Fitting a nanobody to the ribonuclease VapC

How does a protein cover a greasy patch with acids around its edge? Hydrocarbon is readily buried, but a carboxylate stripped of water needs a new partner. That was the problem posed by this site on VapC, a ribonuclease from Actinomycetota. Every structure and outcome here was predicted by computer, and none was measured.

The target sequence: MIVVDAGAFLEILLAGPAGARVARLVEQDQVAAPHLFDAEVFHRLLRLEKTGGLHRDAVTTGLADLADAPITRYPHGPLFGAARRFASALSGYDALYAALAALLDGVLVTVDARLARTVSEQFGLTVTCVPTSGR

The starting nanobody: EVQLVESGGGLVQAGGSLGLSCSASGLNFRMYQMGWYRQAPGKQREFVARIGARGSTNYADTVKGRFTISRDNAKNTVYLQMNSLKPEDTAVYYCSSGYFRVYSYWGQGTLVTVSS

Predicted complex (target, then binder):
């Protein structure tokens, strides 16, 4: 069981430097995310469009791919107890991903080295970090 | 090793029907988008139909209403049902598989000939 965050999924969607490596990890397993995942990916695609980092057609394609993604979404309510504890060291959004990974006894997959370090060292959760620099 | 193997091609009269299938191995089939493309002699390969991992479908305008794509995840197989066939549907039909834009695989093709 894998919990994927928005940053890692965007590497797949946009074929970023870590995209193939993230894809290799997640395509072999069941994949989950909290519902906020969809809002985060949506927001970051729109922000890239507004700043000229992504063409409108690529945003349209990315949103369609998000809707078809074989990812199980989970409601936030059952996560709040654990997420509040994780929020002592994480943002509220990151804490919900960590809480889902804990609930599912799964591996959090992220491209964020700070998140990976905090989740692993402070909370003892299993995490795989795929750095976007690759090297 | 990923392999895509098409079958079901052949000769059919205009107005007739033909069913293609594509068996996939070496991938986690349920996670992959599957599709059909075709290439007529002297033309570029063109999109025919696509089915997403969650079953969403998309069709080329030239085949809408006549062709139906489906998948059976238990059999690792994608299908193309072709009805009301026209001579312009004559082509080599290729099965395709993709994980977003990160991985892409192709079959060897199966010939469909539609006679008038």
């Amino acid at each position: 069981m894998i919990v994927v965050d928005a940053g890692a999924f965007l590497e797949i969607l946009l074929a970023g430097p870590a995209g193939a490596r993230v894809a290799r990890l997640v395509e072999q397993d069941q994949v989950a995310a909290p519902h906020l995942f969809d809002a985060e990916v949506f927001h970051r695609l729109l922000r890239l469009e507004k700043t000229g980092g992504l063409h409108r057609d690529a945003v349209t394609t990315g949103l369609a791919d998000l809707a078809d993604a074989p990812i199980t979404r989970y409601p936030h309510g059952p996560l709040f107890g654990a997420a509040r504890r994780f929020a002592s060291a994480l943002s509220g959004y990151d804490a919900l991903y960590a809480a889902l990974a804990a609930l599912l006894d799964g591996v959090l997959v992220t491209v964020d080295a700070r998140l990976a370090r905090t989740v692993s060292e402070q909370f003892g959760l299993t995490v795989t970090c795929v750095p976007t620099s690759g090297r | 090793e990923v392999q895509l193997v098409e079958s079901g091609g052949g000769l059919v009269q205009a107005g007739g029907s033909l069913g293609l299938s594509c068996s996939a191995s070496g991938l986690n089939f349920r996670m992959y988008q599957m599709g059909w493309y075709r290439q007529a002699p002297g033309k570029q390969r063109e999109f025919v139909a696509r089915i997403g991992a969650r079953g969403s479908t998309n069709y080329a305008d030239t085949v809408k209403g006549r062709f139906t794509i489906s998948r059976d995840n238990a059999k690792n197989t994608v299908y193309l049902q072709m009805n009301s066939l026209k001579p312009e549907d004559t082509a080599v039909y290729y099965c395709s598989s993709g994980y977003f834009r990160v991985y892409s695989y192709w079959g060897q093709g199966t010939l469909v000939t539609v006679s008038s």

Numbering runs sequentially along each chain, without an antibody scheme. I will call binder residues by position, and reserve labels such as D68 for the target.

At the start, CDR3 laid positions 99, 100, 102 and 103 across a helical surface including F9, I12, L13 and A23, while arginine 101 formed a salt bridge with D65. CDR2 met D68 and P70, and CDR1 reached E27. In each round, a script made swaps in the incumbent, the best design so far.

Round one tried N to I at position 28, M to K at 31, R to G at 54 and Y to L at 103. Predicted recognition of VapC was poorer. The lysine found the backbone of V26, E27 and D29, and the glycine bonded to D68. But isoleucine and leucine could not keep the side-chain hydrogen bonds from 28 to the E27 backbone and from 103 to that of A20 and R24, perhaps the greater cost.

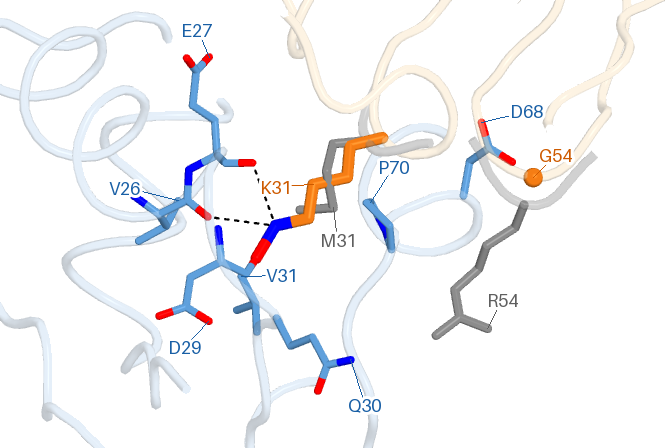
M to K at 31 and R to G at 54 near V26, E27, D29 and D68, with old side chains gray, new ones orange and target residues blue. These views use one predicted model apiece and draw its polar contacts as dashes; the text follows the consensus of the predictions, so the two can differ.

Round two combined N to D at position 28, M to K at 31 and V to A at 102. The prediction placed it far below the incumbent, with no reliable pose. Aspartate may have been unwelcome beside E27, and alanine offered less to fill the valine's seat among I12, G19, A20 and A23.

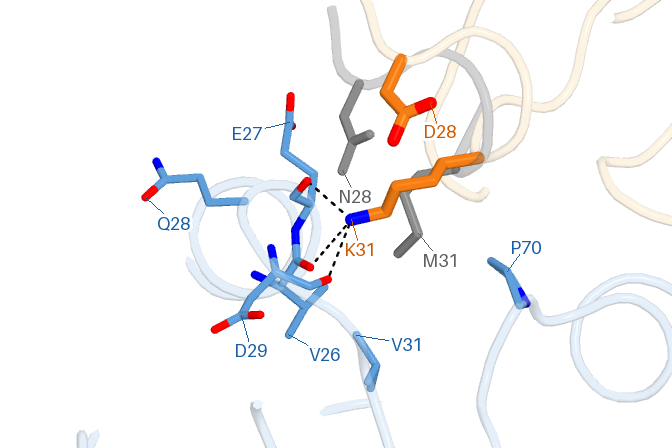
M to K at 31 and N to D at 28, with V26, E27, Q28 and D29.

Round three brought M to K at position 31, R to E at 54 and F to Y at 100. This binder should hold VapC far less avidly. It could not be placed with confidence, so I can only suspect repulsion between the new glutamate and D68, against which the arginine had rested.

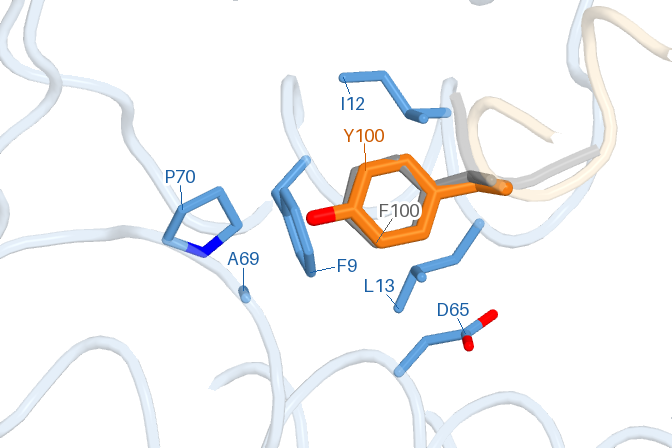
F to Y at 100, with F9, I12, L13 and D65.

Round four made Y to D at position 32, G to P at 52, R to F at 54 and V to A at 102. Binding was predicted to be much looser, and the pose was uncertain. An acid near E27, a constrained backbone near D68 and a smaller side chain against I12 were all plausible liabilities.

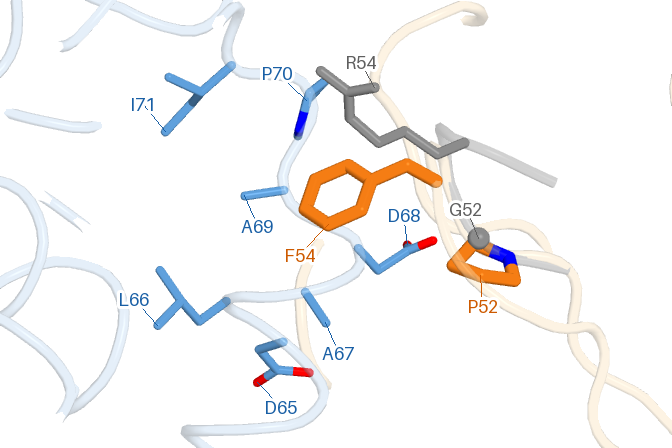
R to F at 54 and G to P at 52, laid onto the earlier design's pose near D68, A69 and P70.

Round five tried A to T at position 53, R to K at 54 and F to P at 100. Much of the predicted affinity was lost, and no dependable pose emerged. Proline probably could not replace an aromatic ring that had spanned F9, I12 and L13, though the CDR2 swaps may have contributed.

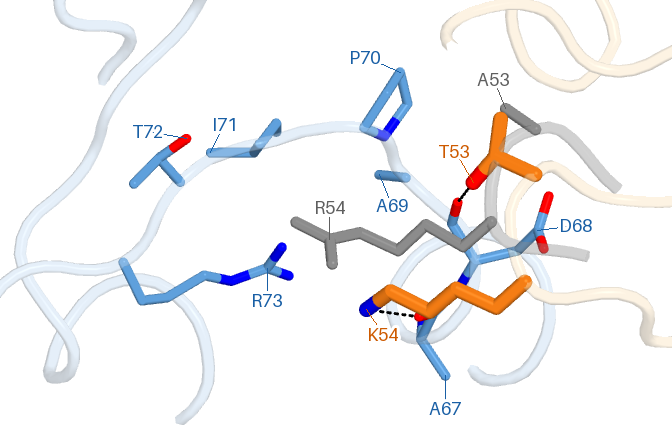
R to K at 54 and A to T at 53, with D68, P70 and R73.

Round six paired R to G at position 54 with Y to F at 99. Predicted affinity stayed about the same, and the incumbent remained. Glycine gave up packing on P70 but offered its backbone to D68 and removed a positive charge near R73. The ring at 99 traded I12 for V26, keeping A23 and E27. Apparently neither the arginine nor the hydroxyl was indispensable.

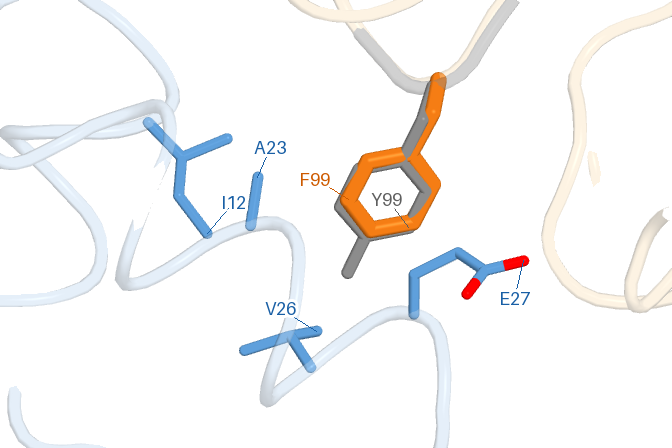
Y to F at 99, with I12, A23, V26 and E27.

Round seven paired A to Y at position 53 with V to L at 102. Modelled recognition was far poorer, without a trustworthy pose. Both swaps added bulk where smaller residues already touched the target, at P70 and around G19 and A20, so crowding was a reasonable guess.

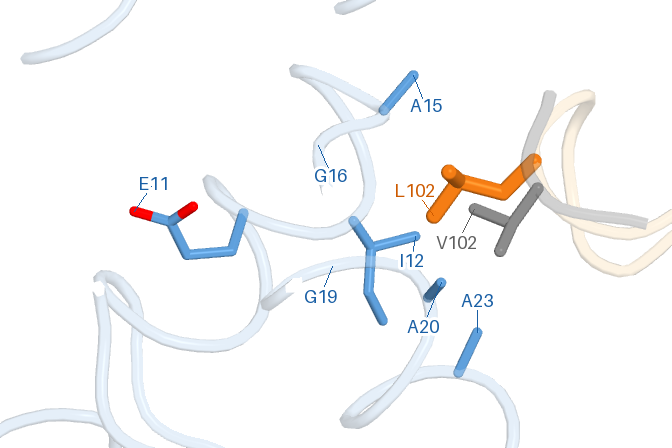
V to L at 102, with I12, G19, A20 and A23.

Round eight put in G to Y at position 52 and F to Y at 100. The calculation placed it below the incumbent. Tyrosine 100 kept F9, I12, L13 and D65 but let go of A69. Tyrosine 52 leaned on D68, and serine 56 lost its hydrogen bond there, possibly a poor exchange for a carboxylate.

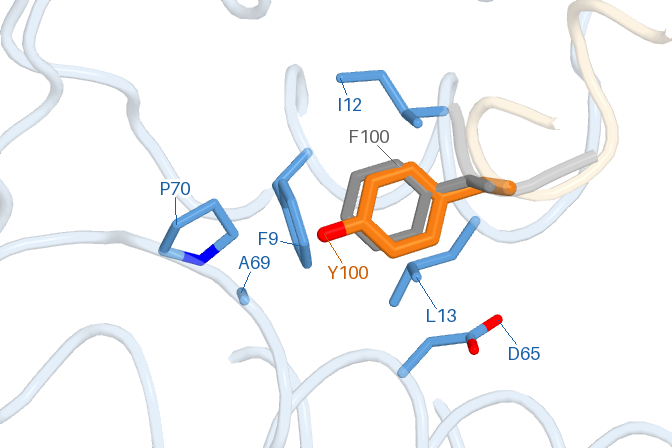
F to Y at 100, with F9, I12, L13, D65 and A69.

Round nine combined Y to N at position 32, S to N at 56, F to W at 100 and Y to M at 103. It was expected to bind far less avidly, and its pose was unresolved. Tryptophan may have overfilled the space by F9 and L13, while methionine removed the ring over A23.

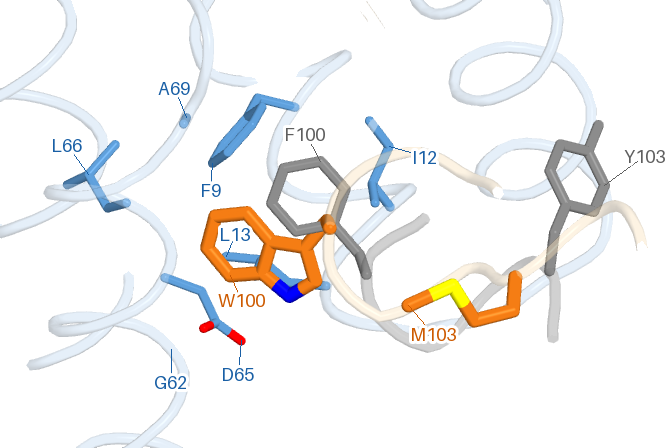
F to W at 100 and Y to M at 103, with F9, I12, L13 and D65.

Round ten made Y to F at positions 99 and 103. The model indicated tighter binding, and this became the incumbent. Ring 99 lay on A23, V26 and E27, and ring 103 gave up its hydrogen bonds to pack on A23 and R24. Those bonds were evidently dispensable, and I inferred that plain rings suited this helix face, sparing the cost of dehydrating hydroxyls.

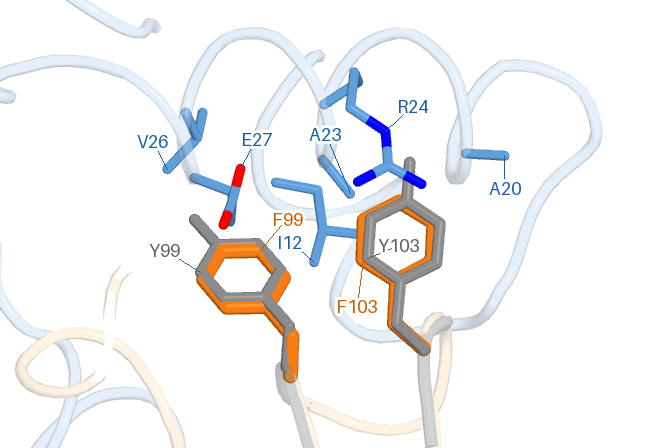
Y to F at 99 and 103, with A23, R24, V26 and E27.

Round eleven tried R to L at position 30, S to F at 56 and F to N at 103. Predicted affinity fell sharply. Leucine made no lasting contact, phenylalanine replaced a hydrogen bond to D68 with packing, and asparagine only grazed the helix. Position 100 also slipped off L13. New hydrogen bonds to E27 and D65 seemingly could not compensate.

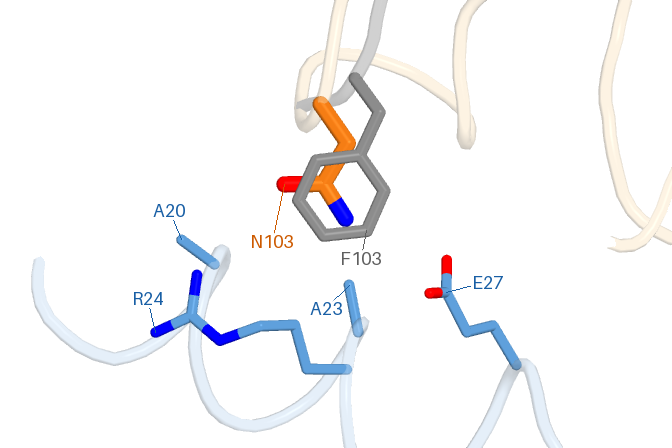
F to N at 103, with A20, A23, R24 and E27.

Round twelve brought N to H at position 28, R to L at 101, V to L at 102 and Y to E at 105. Computed affinity was far lower, with no credible pose. Leucine could not reproduce the hydrogen bond that arginine 101 by then made to the L13 backbone, and 102 had again been enlarged. Either might have mattered.

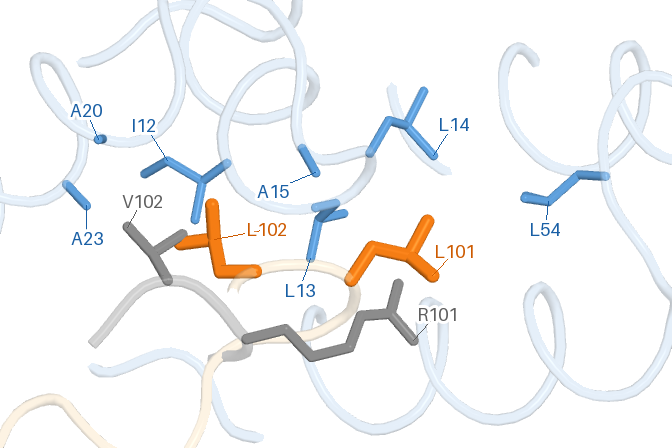
V to L at 102 and R to L at 101, with I12, L13, A20 and A23.

Round thirteen combined A to P at position 53, S to A at 56 and F to Y at 100. Predicted recognition improved, and all three were carried forward. Proline kept the packing on P70, while alanine touched D68 and bonded to it through the backbone. Proline may have stiffened the loop helpfully. Tyrosine 100 made the same contacts as in round eight, so its own contribution remained unclear.

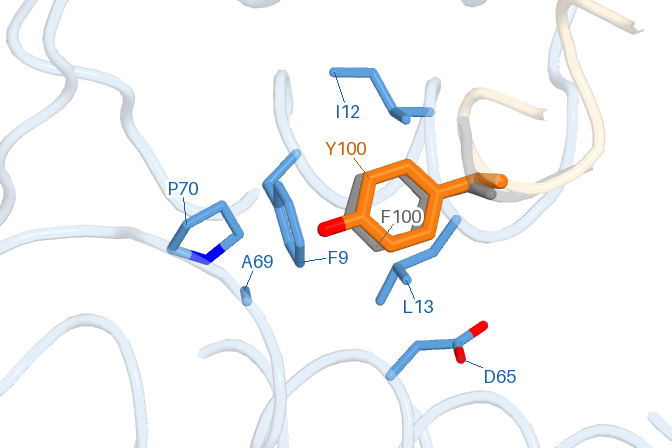
F to Y at 100, with F9, I12, L13 and D65.

Round fourteen tried G to S at position 52, P to Y at 53 and F to L at 103. The model put it far below the incumbent. Leucine touched the same residues as the ring had. Tyrosine gained contacts with D68 and A69, and arginine 54 formed a salt bridge with D68, but positions 54 and 56 lost their backbone bonds to that acid. Perhaps the close backbone fit was worth more.

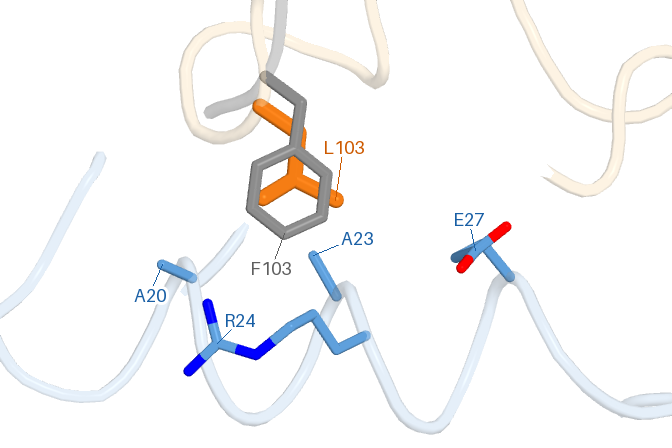
F to L at 103, with A20, A23 and R24.

Round fifteen made N to L at position 28, G to T at 55 and F to Y at 99. It should bind far less avidly, and no convincing pose was found. Leucine removed the amide that bonded to the E27 backbone, threonine may have strained the turn beside D68, and the hydroxyl returned at 99. Their effects could not be separated.

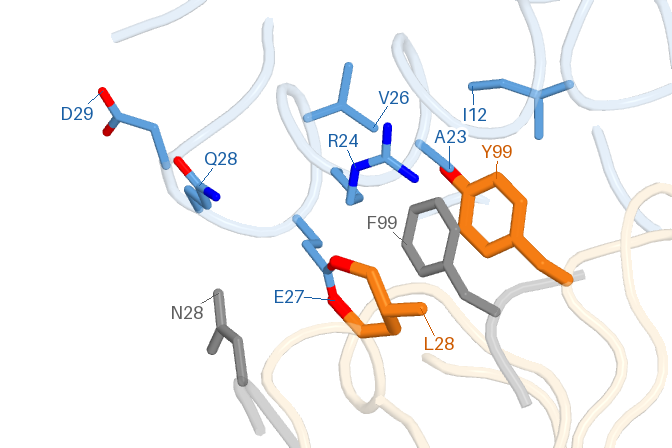
F to Y at 99 and N to L at 28, with A23, V26 and E27.

Round sixteen combined M to K at position 31, R to G at 54, T to I at 57 and G to N at 98. Predicted binding was tighter, and the swaps were kept. Lysine bonded to the backbone of V26 and D29, while the backbone at 54 and 55 engaged D68. Neither 57 nor 98 made steady contact, so any effect of theirs was presumably indirect. The first two swaps had also appeared in round one, a reminder that a losing combination need not condemn its parts.

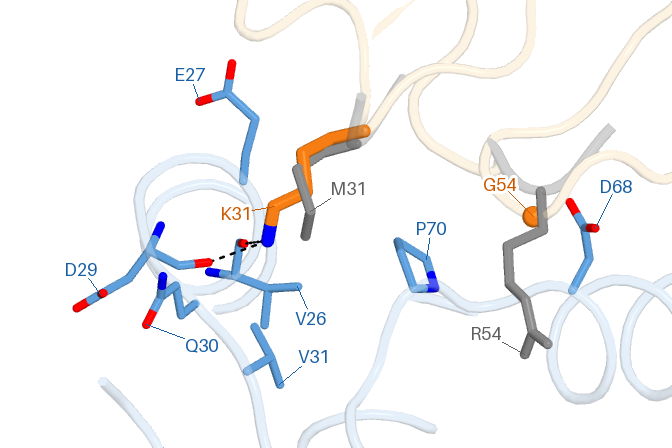
M to K at 31 and R to G at 54, with V26, E27, D29 and D68.

That design, carrying the swaps of rounds ten, thirteen and sixteen, was the best overall, with a confidently modelled interface and predicted binding far better than the start's.

Its sequence: EVQLVESGGGLVQAGGSLGLSCSASGLNFRKYQMGWYRQAPGKQREFVARIGPGGAINYADTVKGRFTISRDNAKNTVYLQMNSLKPEDTAVYYCSSNFYRVFSYWGQGTLVTVSS

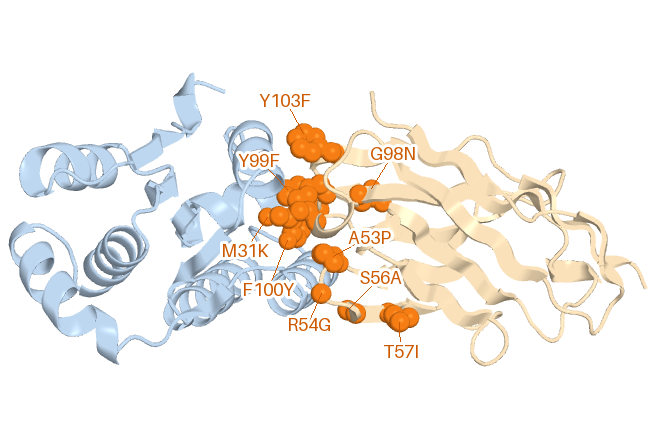
The whole final complex, with the target pale blue, the binder pale orange and side chains differing from the start as orange spheres.

So what did this target want? The predictions favored a nonpolar CDR3 surface: phenylalanines at 99 and 103 over A23, tyrosine or phenylalanine at 100 against F9, I12 and L13, and valine at 102, with arginine 101 bonding alongside. In CDR2 they favored compact residues, with proline 53 on P70 and the backbone of glycines 54 and 55 and alanine 56 serving D68. In CDR1, asparagine 28 and lysine 31 supplied donors to the target's backbone, and tyrosine 32 bonded to E27.

The predictions disfavored variants that put acids near E27 or D68, added bulk at 52 or 56, put tyrosine at 53, resized 102, replaced asparagine 28 or removed the ring at 103. Since no swap was tried alone, these remain inferences from combinations.